Mutations in a minibinder against an NlpC/P60 domain-containing protein

The target is an NlpC/P60 domain-containing protein from Pseudomonadales.

Target sequence: MAQAYNPDHAIAAARRFVGCKWRHRGRTRFGIDCIGLLVKAMQAGGILMRDRVDYGREPWNDGLQKELFAHFGEPVTHPPKAGDVALIHLPDNPAPSHIGLIGELDGRLTLIHSASELNVCEHGLTDDWLSCIVARYRP

Starting binder sequence: SKEKEEYEKKIKKLEKDYEKSVKEFQELYPSGDTSAKAQKKLKKVVEDADKLRDAYSEYKEFLKKQ

Computed backbone of the complex, before any changes:
């Protein structure tokens, strides 16, 4: 049964974690990583995701893109929109191993994600960040 | 170097600004509140995050030249 996705609920849930520490395989406000943040956001948005914790620090090699495809289907090609799930290629890493949630604030798109550098944060979805997105999924 | 110290000083200030805006947002946002007050605090968090990420990027570029 297809679930009705509520992107506002997903974004609100992700925003509750802003400022929380990054932790590999973390799933709580005491520590959460990019996959954990996505799982929590999708649950609040009405999408039940299989939650896996058996991945390494570079989850791309553990089939991250296959998991996103299995849950969300083909990547979209339309312009970015709040609620989209982004598969990201970080500049210092040759493979796409990171994910984030696209939000919107004051009429501008943002990226909400958990990474070791700034923990869970929300920041502008600038052209530089857009160029790092290798695929987007619209649940 | 003096230039390196100036970058590091700017980053430390921006880190403090960001930590403050995040704390203030978290104090208002326990329920996922979408009120105008909560959104104003979130806007400040996003602005501070942008400034800090820009400063990190500038510092990384400076370090490549050392």

All structures and binding effects described here are computed, and none has been measured.

Variant 1. V22L/L42V changes the binder's Val22, which grazes target Val18 and Gly19, and its Leu42, which rests against target Arg15 and Leu105. Predicted result against the starting design: worse. Leu22 sits more snugly and Val42 keeps the same partners, so the contacts do not explain the loss.

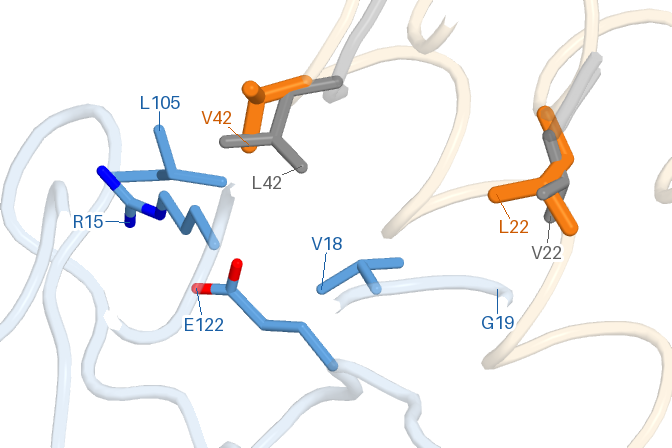
V22L/L42V near target Arg15, Val18, Gly19 and Leu105, with old side chains in gray, new ones in orange and target residues in blue. Here and below, any dashes link polar atoms that lie close in one sampled model; the description keeps to bonds found in a majority of the models.

Variant 2. Q26G/L42E replaces Gln26, which hydrogen-bonds to the backbone of target Val18, and Leu42, which lies against target Arg15 and Leu105. This variant's predicted affinity sinks far below that of the starting design. No reliable binding pose emerges. Losing the hydrogen bond and putting a charge against a leucine could both contribute.

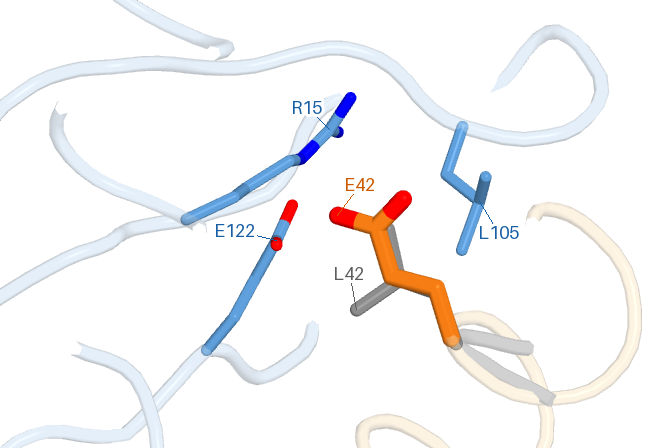
L42E laid onto the earlier design's pose, beside target Arg15, Leu105 and Glu122.

Variant 3. S31A/L42R alters Ser31, which has no lasting target contact, and again Leu42, next to target Arg15 and Leu105. Following these mutations, the binder is predicted to bind much more weakly. Its placement is uncertain. Arginine may suit this hydrophobic spot poorly and be repelled by target Arg15.

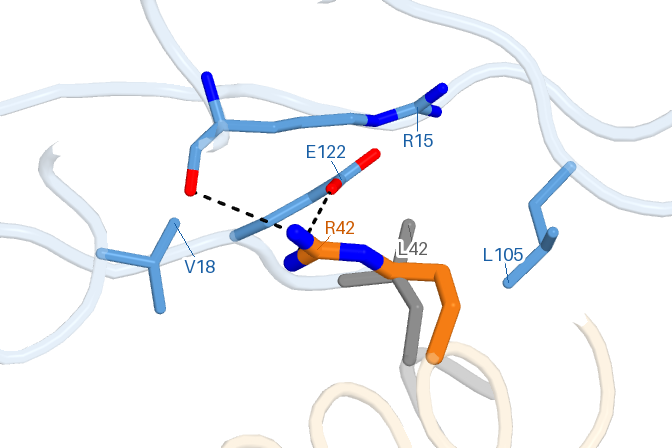
L42R with target Arg15, Val18, Leu105 and Glu122.

Variant 4. P30D/K60N replaces Pro30, which has no stable partner, and Lys60, which forms a salt bridge with target Glu117. Carrying this pair, the binder is expected to attach less firmly. Asp30 pairs with target Arg29 and binder Phe25 reaches target Arg15, while Asn60 finds no partner. The new salt bridge may not repay the loss of the old one.

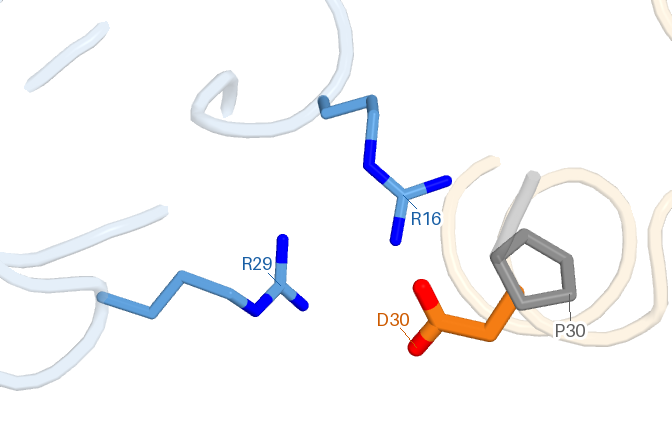
P30D with target Arg16 and Arg29.

Variant 5. F25E/R53W changes Phe25, which leans on target Val18, and Arg53, which lies against target Leu118, His123 and Trp129 and hydrogen-bonds to the histidine. The computed consequence is that binding worsens sharply. No dependable pose is found. Glutamate may be a poor neighbor for valine, or tryptophan may be too bulky.

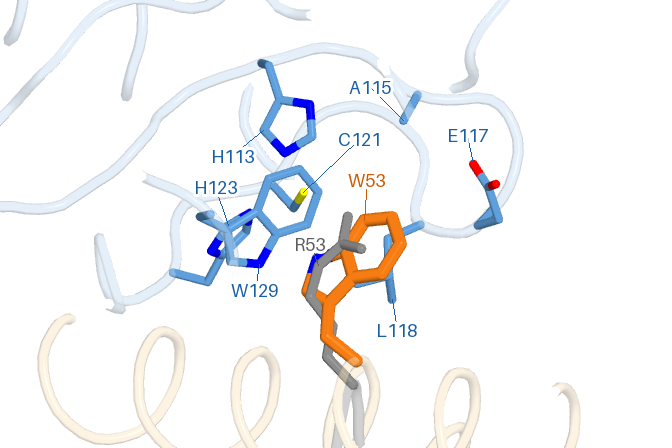
R53W with target Leu118, His123, Trp129 and nearby residues.

Variant 6. L42V/R53K shortens Leu42, beside target Arg15 and Leu105, and swaps Arg53, beside target Leu118, His123 and Trp129. The sequence containing both is predicted to bind about as tightly as the starting design, which is retained. Val42 keeps its partners, while Lys53 loses Trp129 and the hydrogen bond. New contacts from binder Phe25 to target Arg15 and from binder Gln26 to the target's Arg16 backbone may compensate.

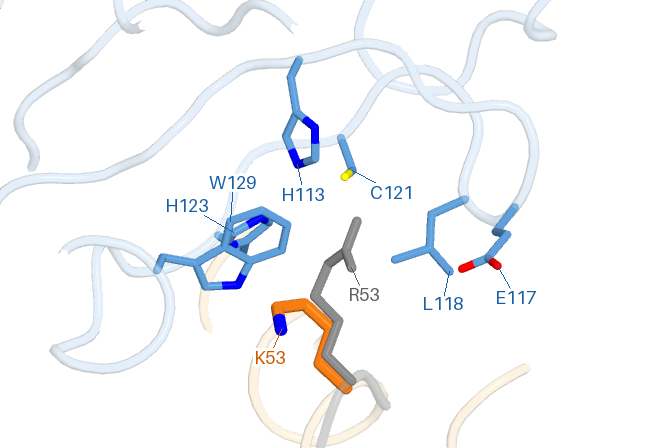
R53K with target Leu118, His123 and Trp129.

Variant 7. Y29K/V46E replaces Tyr29, which lies along target Arg15 and Arg16, and Val46, which sits against target Leu105, Glu122 and His123. Predicted result against the starting design: far worse. The binder has no settled pose, plausibly because each new charge faces a like charge on the target.

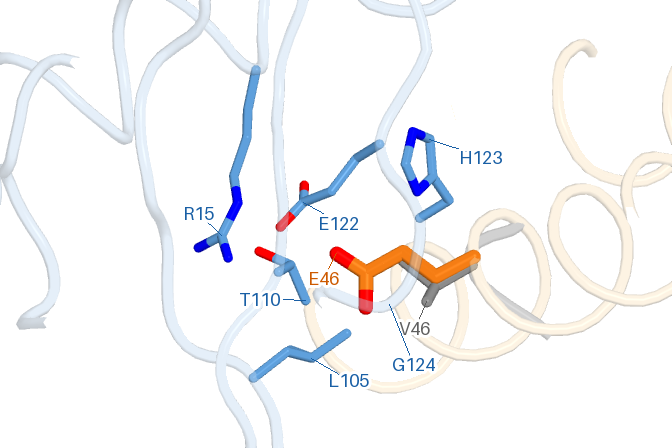
V46E laid onto the earlier design's pose, beside target Leu105, Glu122 and His123.

Variant 8. V22A/D50Y changes Val22, in light contact with target Val18 and Gly19, and Asp50, which hydrogen-bonds to the backbone of target Gly124. The variant's computed affinity falls far below that of the starting design. With no trustworthy pose, one possible reason is that tyrosine cannot reproduce the short aspartate's backbone bond.

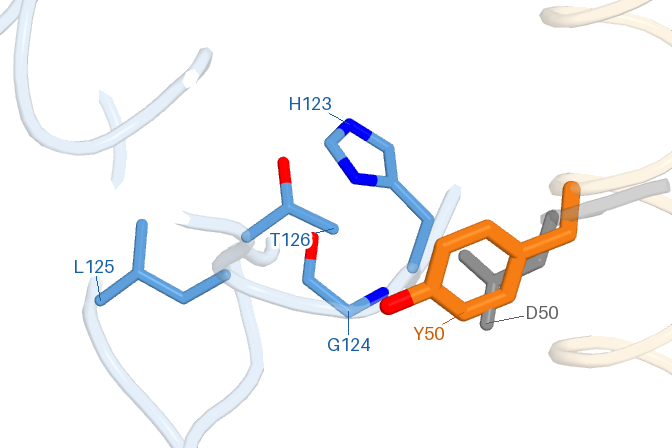
D50Y with target His123, Gly124, Leu125 and Thr126.

Variant 9. E6K/R53L changes Glu6, which has no regular target contact, and Arg53, which meets target Leu118, His123 and Trp129. Following these mutations, the binder is predicted to bind more strongly, and it becomes the best design so far. Lys6 stays free, and Leu53 keeps Leu118 and His123 without the hydrogen bond. A compact nonpolar side chain may suit this patch, though E6K could also contribute.

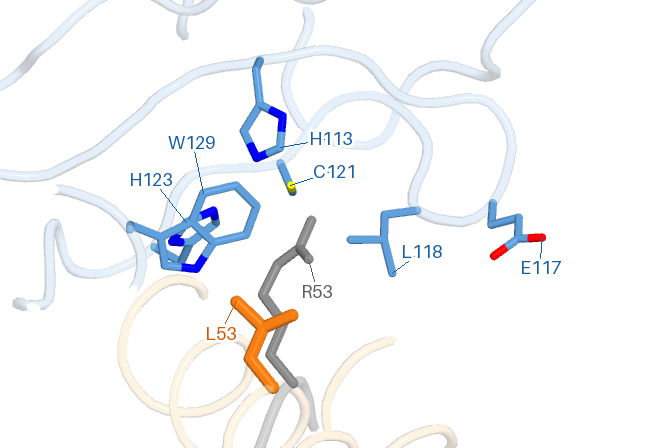
R53L with target Leu118, His123 and Trp129.

Variant 10. V46A/A49F shrinks Val46, against target Leu105, Glu122 and His123, and enlarges Ala49, also against His123. Carrying these mutations, the binder is expected to attach far less firmly than the best design so far. It cannot be placed reliably. Ala46 may leave a hollow, while Phe49 may crowd the target strand.

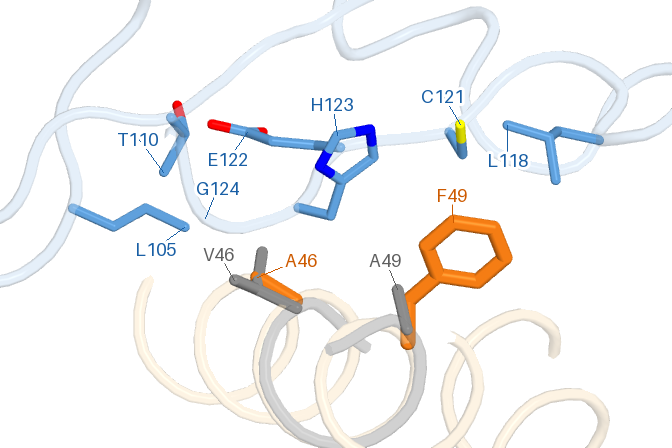
V46A/A49F with target Leu105, Glu122, His123 and nearby residues.

Variant 11. V22I/S31N changes Val22 and Ser31, which now only brush target Gly19 and Arg16, respectively. The modelled consequence is that binding improves, and both mutations are carried forward. Ile22 settles against target Val18 and Gly19, while Asn31 has no lasting contact. Fuller packing may help, but Leu22 reaches the same residues in variant 1, so shape or the accompanying mutation may matter too.

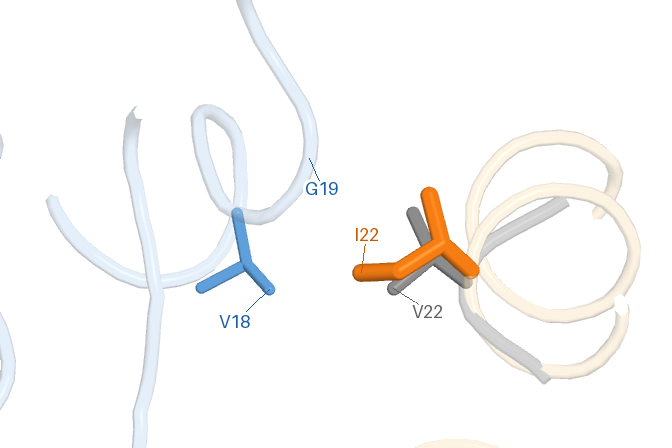
V22I with target Val18 and Gly19.

Variant 12. P30G/L53R replaces Pro30, whose backbone now hydrogen-bonds to target Arg29, and Leu53, against target Leu118 and His123. The sequence containing them is predicted to bind more loosely than the best design so far. Arg53 regains target Trp129, and Gly30 only skims target Arg16. Binder Gln26 and Tyr29 gain bonds to the target's Arg15 and Ala12 backbones, but Gln26 leaves target Gly19 and binder Phe25 leaves target Val18. The loss fits a preference for leucine at 53, although glycine may also loosen the first helix.

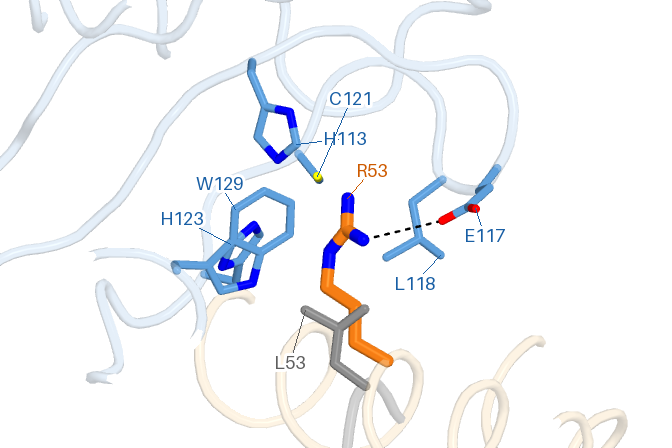
L53R with target Leu118, His123 and Trp129.

Variant 13. Y18W/P30Q changes binder Tyr18, which grazes target Val120 and Cys121, and Pro30, with its backbone bond to target Arg29. Predicted result against the best design so far: better, so both are kept. Trp18 rests on Cys121, and Gln30 hydrogen-bonds to the backbone and side chain of target Arg16. Binder Phe25, Gln26 and Tyr29 trade contacts much as in variant 12, and binder Ala49 meets target His123. The larger ring and the bonds to Arg16 may both help.

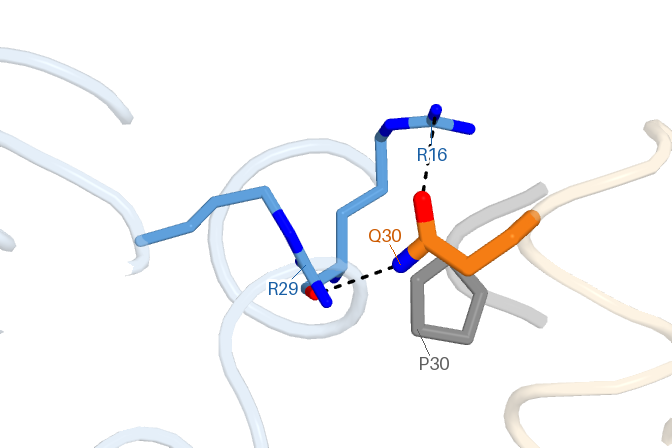
P30Q with target Arg16 and Arg29.

Variant 14. Y29S/Y56W replaces Tyr29, which lies along target Arg15 and Arg16 and bonds to the target's Ala12 backbone, and Tyr56, against target Leu118. The variant's predicted affinity drops below that of the best design so far. Ser29 makes only a backbone bond to Arg16, Trp56 has no steady partner, and binder Gln30 loses its bond to the Arg16 side chain. Lost aromatic packing is a likely cause.

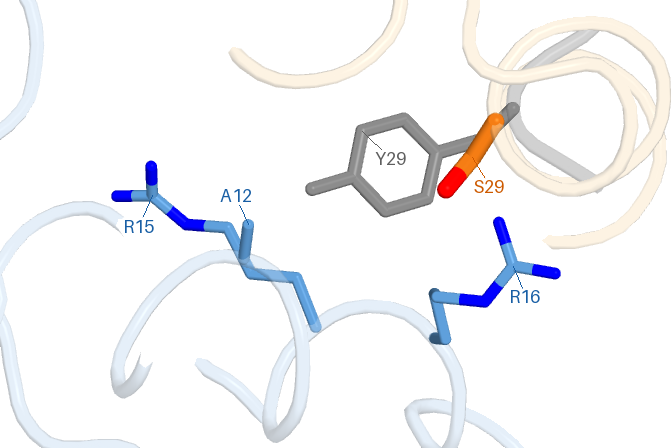
Y29S with target Ala12, Arg15 and Arg16.

Variant 15. Q26K/Q30P replaces Gln26, hydrogen-bonded to the backbone of target Arg15 and Val18, and Gln30, bonded to target Arg16. Following this change, the binder is predicted to bind more weakly than the best design so far. Lys26 only brushes target Val18 and Cys20, Pro30 has no stable contact, and binder Ile22 slips off Val18. The missing hydrogen bonds probably account for the decline.

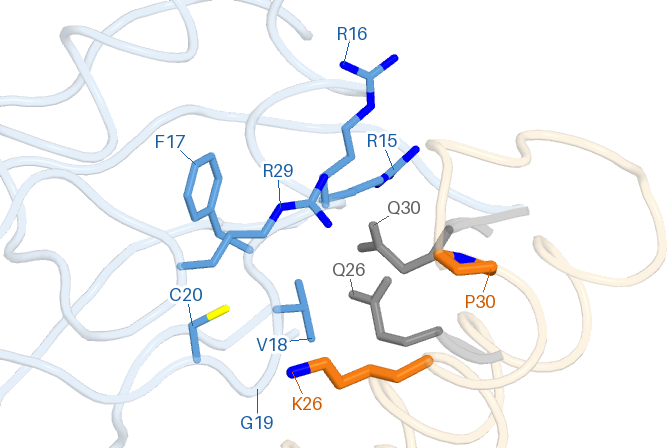
Q26K/Q30P with target Arg15, Arg16, Val18 and Cys20.

Variant 16. Q26D/K60V changes Gln26, with those same backbone bonds, and Lys60, which by now has no lasting target contact. Carrying both, the binder is expected to attach far less firmly than the best design so far. Asp26 forms a salt bridge with target Arg29, Val60 stays free, and binder Gln30 loses its bond to the side chain of target Arg16. Charge pairing seems a poor substitute for glutamine's hold on the backbone.

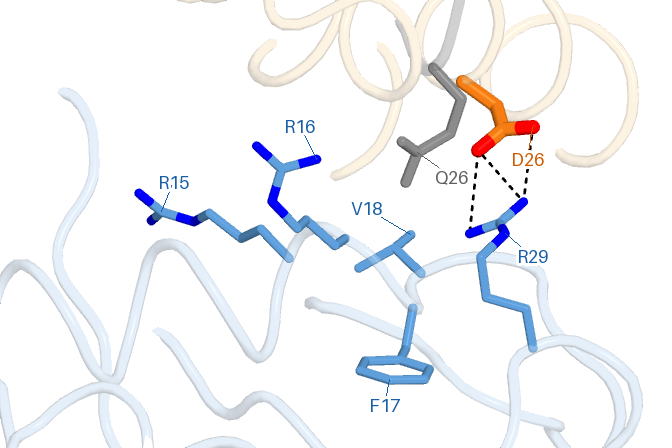
Q26D with target Arg15, Arg16, Val18 and Arg29.

Variant 17. K43D/K60M replaces Lys43, which lies against target Leu105 and forms a salt bridge with target Asp106, and the unengaged Lys60. The computed consequence is that binding worsens greatly relative to the best design so far. No credible pose remains, possibly because Asp43 repels Asp106.

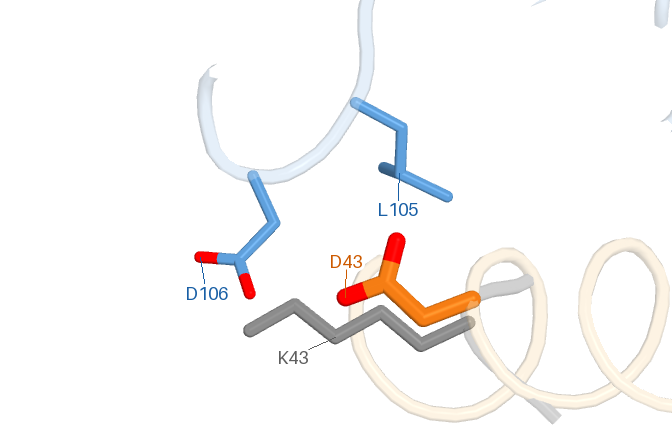
K43D laid onto the earlier design's pose, beside target Leu105 and Asp106.

Variant 18. Q30A/V46I changes Gln30, bonded to target Arg16, and Val46, against target Leu105, Glu122 and His123. The sequence containing them is predicted to bind about as tightly as the best design so far, and neither is kept. Ala30 hardly reaches Arg16, while Ile46 adds target Thr110. Extra packing may offset the lost bonds, or both effects may be small.

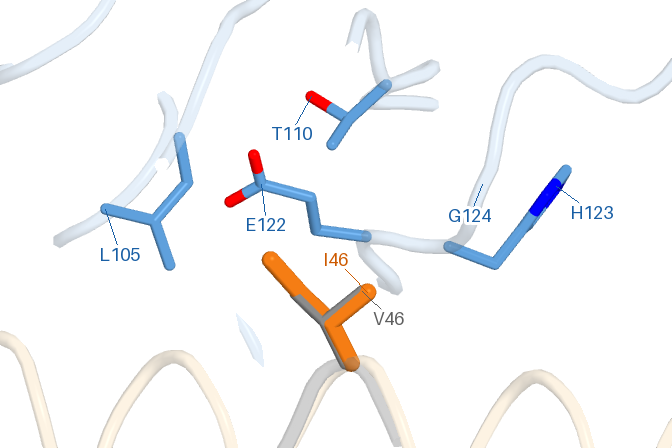
V46I with target Leu105, Thr110, Glu122 and His123.

The best design overall is variant 13, which carries E6K/Y18W/V22I/P30Q/S31N/R53L. It is predicted to bind far better than the starting design, and its interface is modelled with confidence.

Final sequence: SKEKEKYEKKIKKLEKDWEKSIKEFQELYQNGDTSAKAQKKLKKVVEDADKLLDAYSEYKEFLKKQ

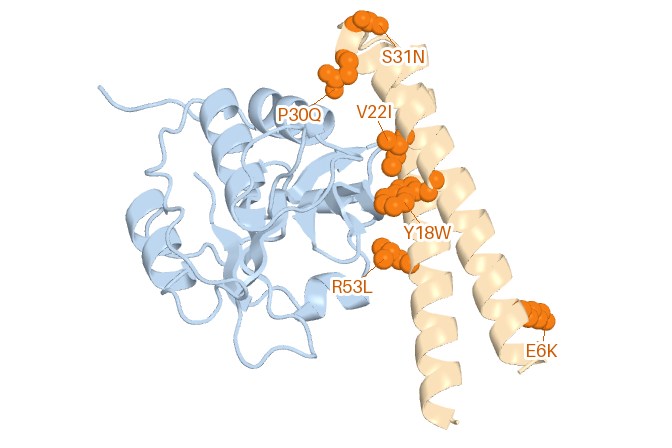
The whole final complex, with the target in pale blue, the binder in pale orange and side chains that differ from the start as orange spheres.

On the binder's first helix, the predictions favor neutral hydrogen-bonding side chains that reach the target backbone: Gln26 to target Arg15 and Val18, and Tyr29 to target Ala12, with its ring along target Arg15 and Arg16. Binder Gln30 also bonds to Arg16 but appears more replaceable. Binder Trp18 adds packing at target Cys121, as does binder Ile22 at target Val18 and Gly19.

On the second helix, they favor small to medium nonpolar side chains at 42, 46, 49 and 53, facing target Leu105, Leu118 and His123, with binder Tyr56 also on Leu118. Binder Lys43 supplies a positive charge for target Asp106, and binder Asp50 a short acceptor for the target's Gly124 backbone.

The predictions disfavor charges at binder positions 26, 42 and 46, an acid at 25 or 43, large rings at 49, 50 and 53, and removal of Tyr29. Trading existing contacts for a salt bridge to target Arg29 also fares poorly. Every variant pairs two mutations, so each single-position preference remains an inference.